The target was an SseB protein N-terminal domain-containing protein from a marine sediment metagenome.

Target sequence: MFSDAPELSKEDKINILSGFLPDPKHLLTITPATGFYAKFKDKQEKEVYIPLVAWAFLKNGDMYPLLYKHDNRSHFIAFAIDGFMAIVHVDDLPDEEEEEEYKTK

Starting minibinder, 91 residues: SRRQRLLEELLRELVERMAKRQPEVFEKLGLRPLGETVIRLAVAGESIEAIEAEFDRLFAELNPNASLSDRMFARYFFDQAEDVIEVVRAQ

Nothing here was measured: structures and outcomes alike were computed.

The target site combined hydrophobic side chains (I16, L17, M63, F79, F84, M85, I87) with accessible backbone from F79 to G83 and the charges of K41, D62 and D82. Binder R21, Q22, E24 and V25, around the junction of helices 1 and 2, met target K41 and residues 79 to 85. Binder helix 5 laid L68, S69, M72, F73, Y76 and Q80 across the hydrophobic surface. Each trial modified the best design so far, called the parent sequence.

## Trial 1

R21K/E24H/F73L/D83E, placed in the parent sequence, seemed very unfavorable to predicted binding. Binder R21 had paired with target D82 and hydrogen-bonded to backbone at A80 and G83. Binder E24 had paired with target K41, and F73 had rested against target F79 and F84, while D83 was peripheral. The variant could not be placed reliably, leaving the cause unresolved.

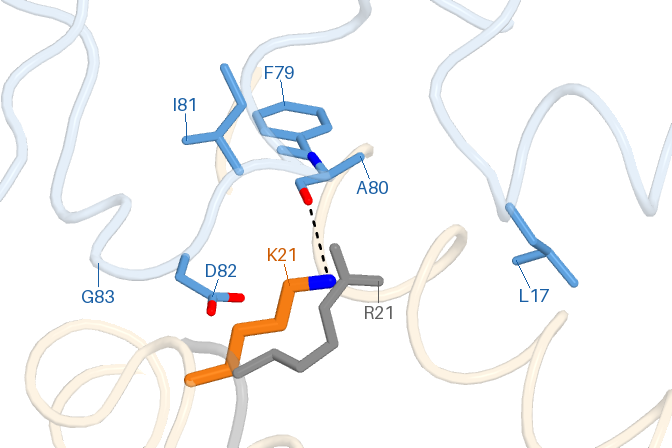
Binder R21K near target A80, D82 and G83, with the old side chain gray, the new one orange and target residues blue. Each close-up shows one of several predicted models, with close polar atoms joined by dashes; the description keeps to bonds found in a majority of the models.

## Trial 2

R21E/E86K led to a large loss of predicted affinity. Binder E86 had only grazed target K13, whereas R21 had formed a salt bridge with target D82. Both reversals could bring like charges together, but with no dependable model of the complex, repulsion remained a guess.

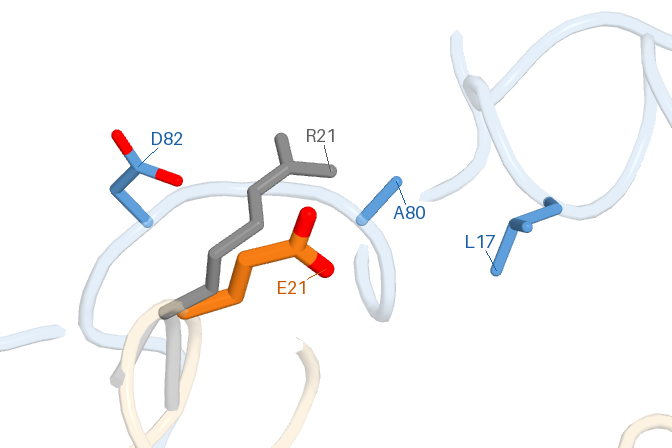
R21E overlaid on the parent pose, beside target L17, A80 and D82.

## Trial 3

In the R21G/E24K/L68F variant, predicted recognition of the target was far poorer. Glycine removed the side chain that paired with target D82, lysine replaced the acid facing target K41, and phenylalanine added bulk where leucine had met target M63. Any of these could have contributed, and the bound arrangement was uncertain.

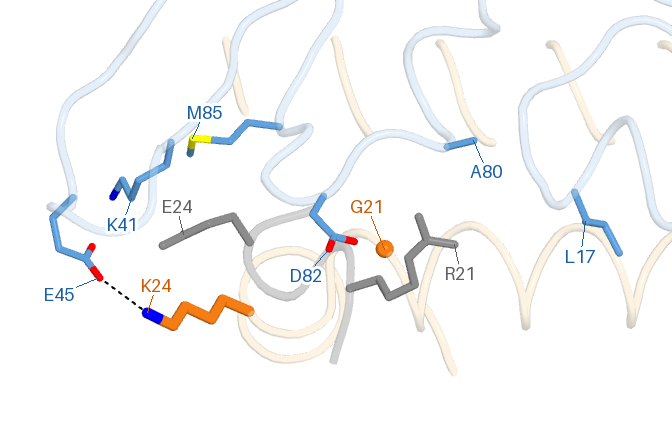
E24K and R21G with target K41, E45, D82 and M85.

## Trial 4

Carrying R21D/D79N/Q80N, the binder was predicted to interact about as strongly as the parent sequence, which was retained. Binder D21 faced the like charge of target D82 but kept the backbone hydrogen bond to G83. Binder N79 replaced a repulsion from target D62 with a hydrogen bond, and N80 still touched target L17. A gain at 79 may have offset a loss at 21; either way, the salt bridge was dispensable here.

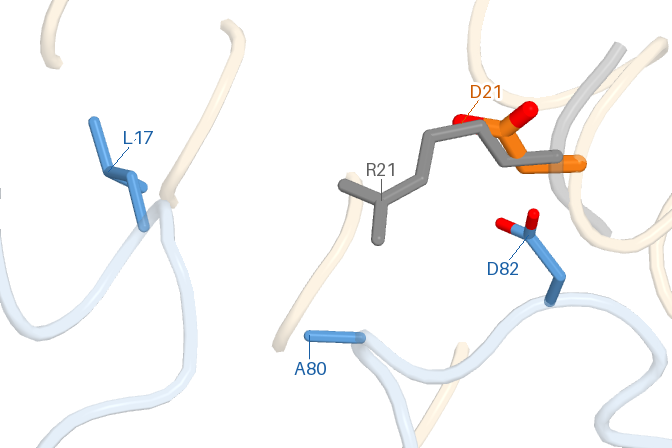
R21D beside target L17, A80 and D82.

## Trial 5

E24D/V25I appeared highly favorable to predicted binding, and this variant became the parent sequence. Binder D24 kept the salt bridge to target K41 and no longer sat near the like charge of target E45. Binder I25 covered target F84 and M85 as valine had, with an extra carbon. Less repulsion, fuller packing or both may have outweighed the lost hydrogen bond from binder Q22 to the target I81 backbone.

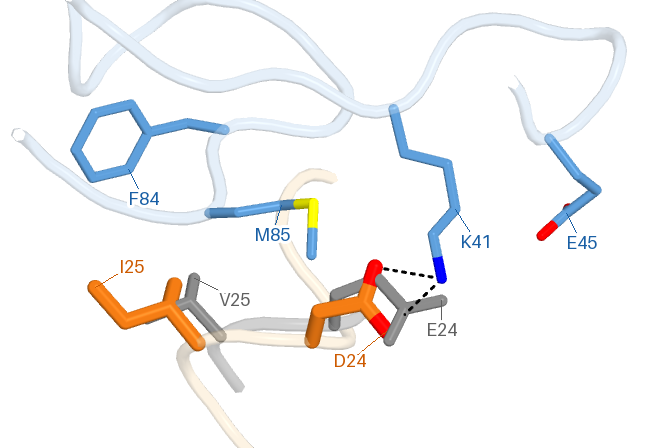
E24D and V25I with target K41, E45, F84 and M85.

## Trial 6

R21Y/I25Q/D83Q brought a steep drop in predicted affinity. The substitutions removed the charges that paired with target D82 and K13, and put a polar amide where binder I25 had covered target F84 and M85. No trustworthy pose emerged, although glutamine would be expected to suit that hydrophobic patch poorly.

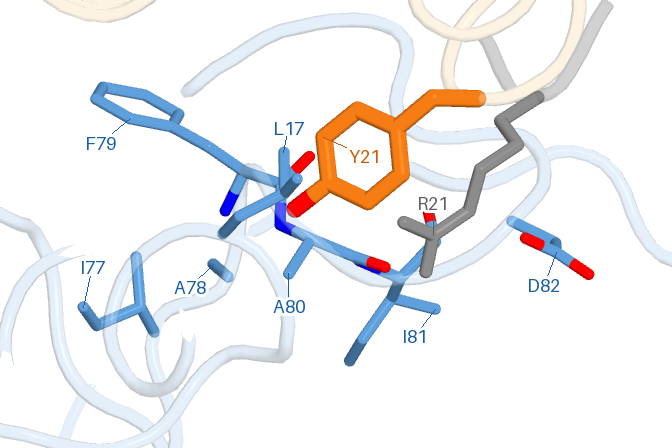
R21Y overlaid on the parent pose, near target F79, A80 and D82.

## Trial 7

With L68F/Q80N, modelled recognition of the target was poorer. Binder residue 68 still lay against target M63, and residue 80 against target L17, so the contacts did not explain the decline. Q80N had been part of the neutral trial 4, which cast some suspicion on L68F, but the backgrounds differed.

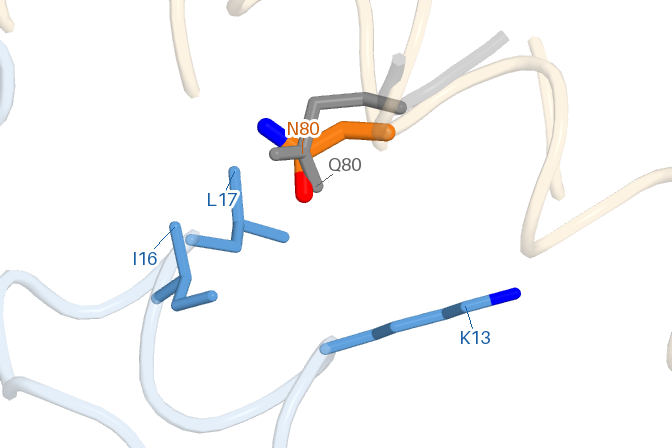
Q80N with target K13, I16 and L17.

## Trial 8

The binder carrying Q22F/S69M/D79G had a far weaker predicted interaction than the parent sequence. Binder Q22 had hydrogen-bonded to the target F79 backbone, which a phenylalanine side chain cannot do. Methionine might have crowded target I87, and glycine might have loosened helix 5 despite removing an acid near target D62. The model was too uncertain to distinguish these possibilities.

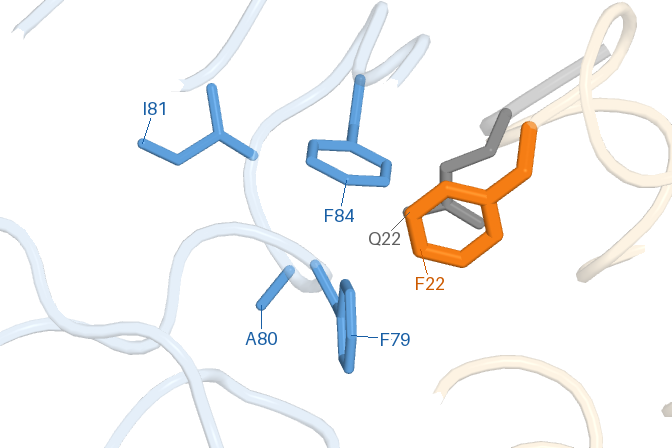
Q22F with target F79, A80, I81 and F84.

## Trial 9

M72W/F73M seemed strongly unfavorable to computed binding. Binder M72 had nestled against target M63 and F79, and binder F73 against target F79 and F84. Both positions stayed hydrophobic, yet no convincing complex was found. Shape probably mattered, since a flexible chain became a bulky ring system and its neighbor lost a flat aromatic face.

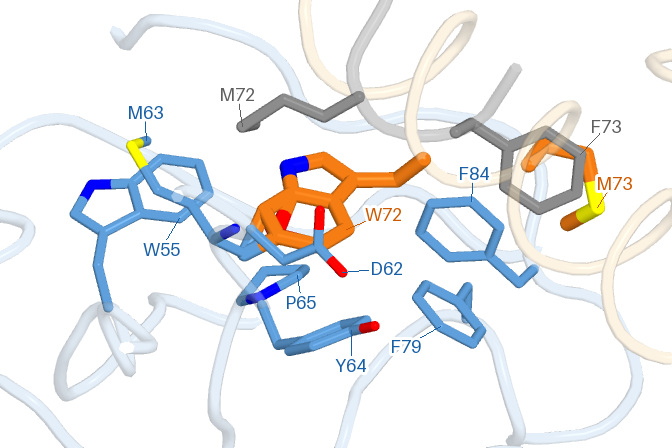
M72W and F73M among target W55, M63, F79 and F84.

## Trial 10

R17F/Q22L/R75S/E86M produced a large predicted affinity loss. Binder R17, R75 and E86 had only brushed target L17, D62 and K13, respectively. Binder Q22 had been more closely engaged, and leucine could not reproduce its hydrogen bond to the target backbone. That made Q22L a plausible culprit, though it was not isolated and the variant's placement was unreliable.

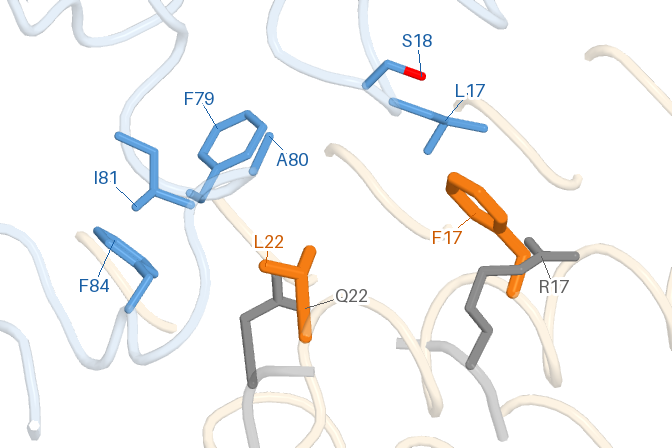
Q22L and R17F with target L17, F79 and F84.

## Trial 11

In the Q22F/D24E/F73L/E86V variant, predicted recognition was much poorer. Binder position 22 again lost its amide, and position 73 lost the ring that met target F79 and F84. These seemed likelier causes than D24E, which restored the starting residue, or E86V at the rim, but no reliable pose was available to check.

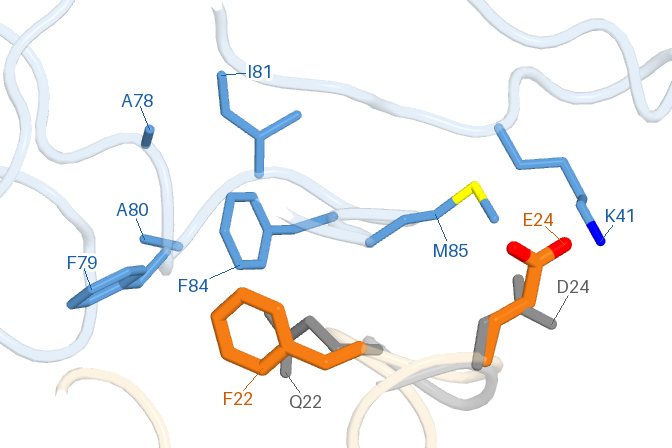
Q22F and D24E overlaid on the parent pose, with target K41, F79, F84 and M85.

## Trial 12

Carrying D24E/Y76F/D79N, the binder formed a stronger predicted interaction and became the parent sequence. Binder Y76 had hydrogen-bonded to the backbone of target I16 and L17. In a shifted pose, F76, lacking the hydroxyl, settled against target Y64, I77, F79 and A80. Binder N79 exchanged repulsion from target D62 for hydrogen bonds to target N60, D62 and Y64, echoing trial 4.

Binder E24 kept the salt bridge to target K41 but again approached E45, while binder Q22 gained hydrogen bonds to the target A80 and I81 backbone. The helix 5 substitutions plausibly drove the gain, though neither was tested alone.

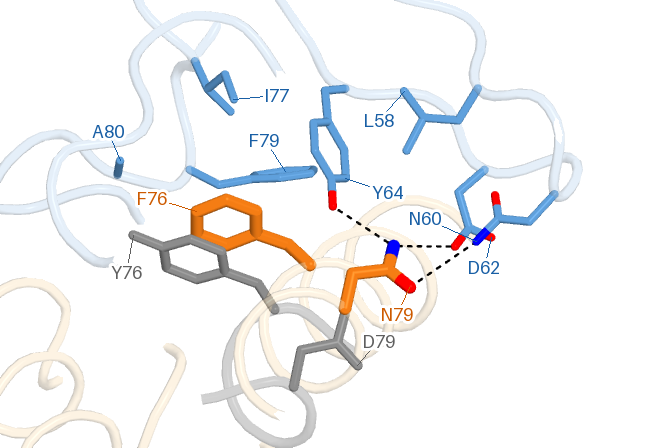
Y76F and D79N with target N60, D62, Y64 and F79.

## Trial 13

L6Y/R21F/R75F appeared very detrimental to predicted binding. In the parent sequence, binder L6 had touched target P6, and R21 and R75 had formed salt bridges with target D82 and D62. Uncharged rings could replace neither bridge and may have been too bulky. The variant had no well-defined placement.

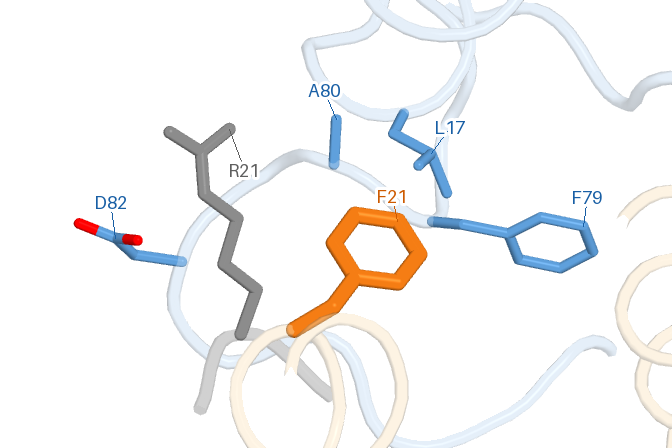
R21F with target L17, F79, A80 and D82.

## Trial 14

R2K/E13V/R17M/E86D lowered predicted affinity. Binder R17 had leaned on target L17, which E13 had also grazed, and neither replacement held a steady contact. Binder position 2 remained disengaged, while D86 just reached target K13. The pose shifted, adding some contacts but costing binder M72 its packing against target W55 and binder S69 a hydrogen bond to the target I87 backbone. Substitutions at the rim apparently affected the center.

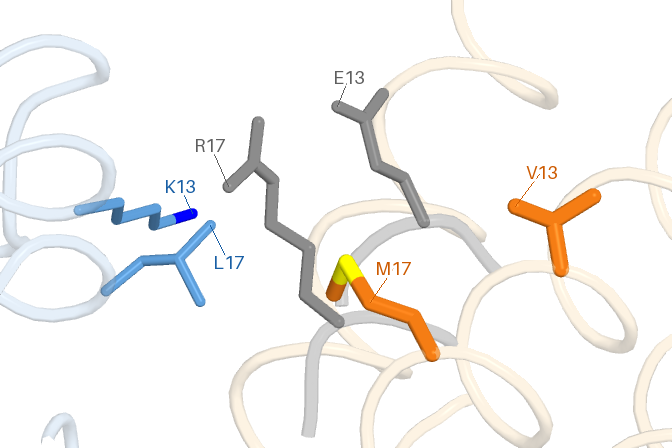
R17M and E13V with target K13 and L17.

## Trial 15

With Q22K/I25S/Q80E, computed recognition was far poorer. Binder Q22 had hydrogen-bonded to backbone at target F79, A80 and I81, an arrangement lysine was unlikely to reproduce. Serine offered target F84 little hydrophobic surface, while binder Q80 had only skimmed target I16. The first two substitutions were thus the likelier causes, although the new geometry was unresolved.

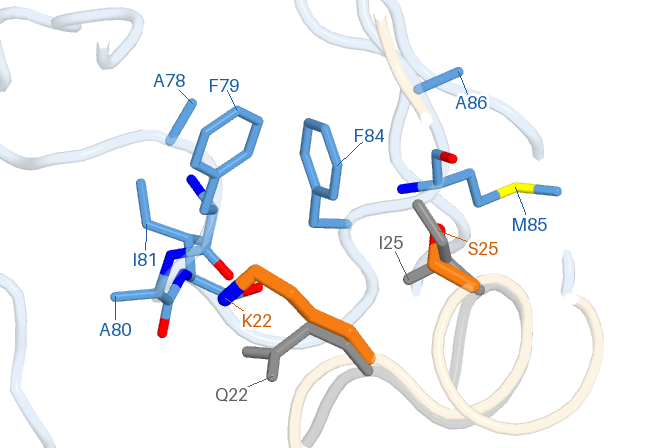
Q22K and I25S overlaid on the parent pose, with target F79, A80, I81 and F84.

## Trial 16

Bearing I25D/N79Y, the binder was predicted to interact much more weakly than the parent sequence. Binder D25 lost the packing against target F84 and scarcely reached M85 and A86. Binder Y79 gave up the hydrogen bonds around target D62 and lay against target K13 and L17. As the pose shifted, binder R21 and Q22 lost their bonds to target backbone at G83 and F79. New hydrophobic contacts along helix 5 apparently could not compensate.

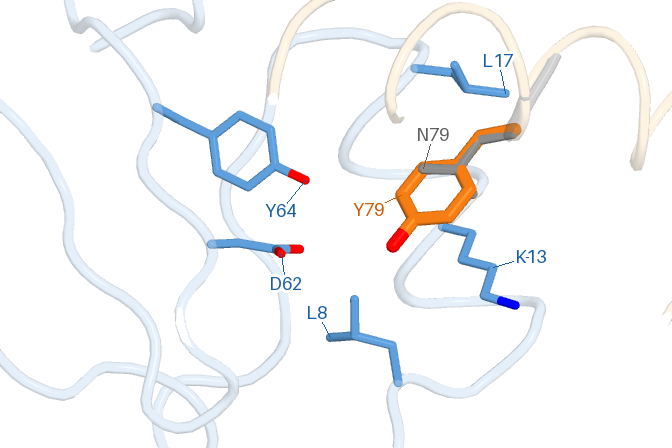
N79Y, with the old binder overlaid on the new pose, among target K13, L17, D62 and Y64.

## Trial 17

L10Q/L14A/F73Y/Q80K seemed favorable to predicted binding, and the variant became the parent sequence. Binder Y73 preserved the aromatic packing against target F79 and F84. Binder K80 rested on target L17, as lysine's long hydrocarbon stem allows, where glutamine had only skimmed target I16. Binder Q10 and A14 made no steady contact.

The pose shifted, bringing binder I25, L68 and F76 against target M85, M63 and I16, respectively, while some hydrogen bonds lapsed. Broader hydrophobic coverage may explain the gain, but no single substitution could be credited.

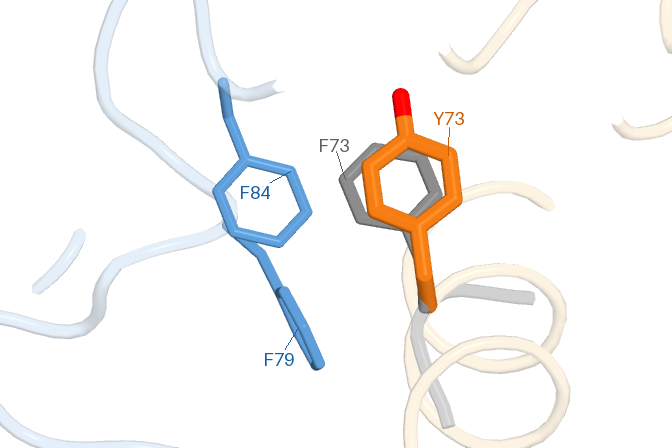
F73Y with target F79 and F84.

## Trial 18

M72Q/F76M/N79A gave a large loss of predicted affinity. Binder M72 had covered target M63 and F79, and F76 had spanned target I16, L17, F79 and A80, whereas binder N79 was by then only lightly engaged. Adding polarity and removing a ring probably undermined the hydrophobic center, though no credible pose showed how.

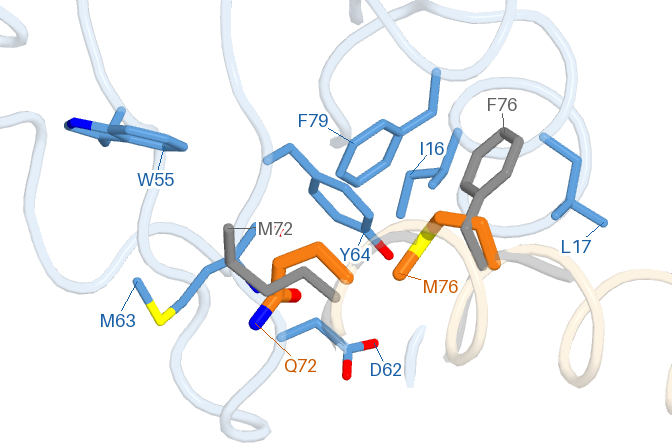
F76M and M72Q overlaid on the parent pose, with target I16, L17, M63 and F79.

## Trial 19

In the R21Q/Q22H/E24K/L68K variant, predicted recognition was far poorer. Binder Q21 hydrogen-bonded to target D82 in place of the salt bridge, and K24 faced the like charge of target K41 while pairing with E45. Binder H22 kept the hydrogen bonds to target backbone, and K68 still touched target M63. Binder F76, however, lost contact with target I16, L17 and A80. Poorer charge matching and thinner packing may both have contributed.

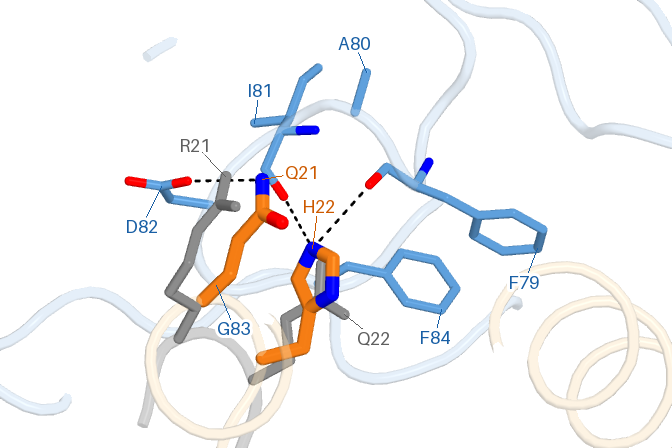
Q22H and R21Q with target F79, I81, D82 and F84.

## The final design and what the predictions favored

The best design came from trial 17 and was predicted to bind far better than the start. It carried L10Q/L14A/V25I/F73Y/Y76F/D79N/Q80K, position 24 having returned to glutamate.

Final sequence: SRRQRLLEEQLREAVERMAKRQPEIFEKLGLRPLGETVIRLAVAGESIEAIEAEFDRLFAELNPNASLSDRMYARFFFNKAEDVIEVVRAQ

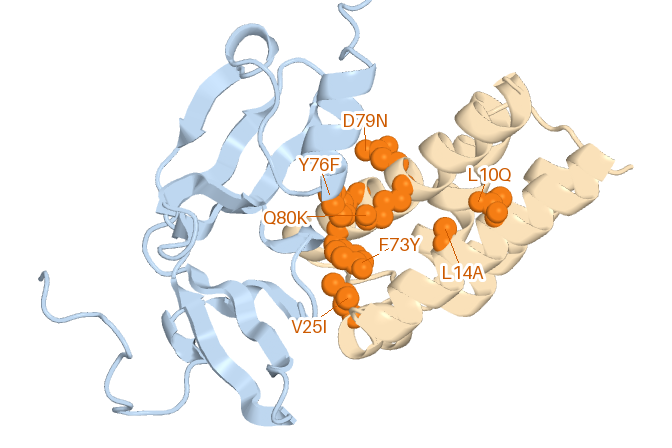
The final complex, with the target pale blue, the binder pale orange and side chains that differ from the start as orange spheres.

The predictions favored a closely fitted hydrophobic center around target F79 and F84: isoleucine at binder position 25, methionine at 72, and aromatic rings at 73 and 76. Binder L68 and K80 extended that coverage to target M63 and L17.

Around this center, they favored binder Q22 hydrogen-bonding to target backbone, an acid at 24 facing target K41, and neutral asparagine over aspartate at 79, near target D62. Binder R21 and D83 paired with target D82 and K10 in the final design, although one variant had lost the R21 salt bridge without net cost.

The choices to avoid, judging from the poorer variants, were polar residues at binder position 25, replacements for Q22 or M72, lysine at 24, and loss of the ring at 73 or 76. Because substitutions always came in groups, each of these preferences remained an inference.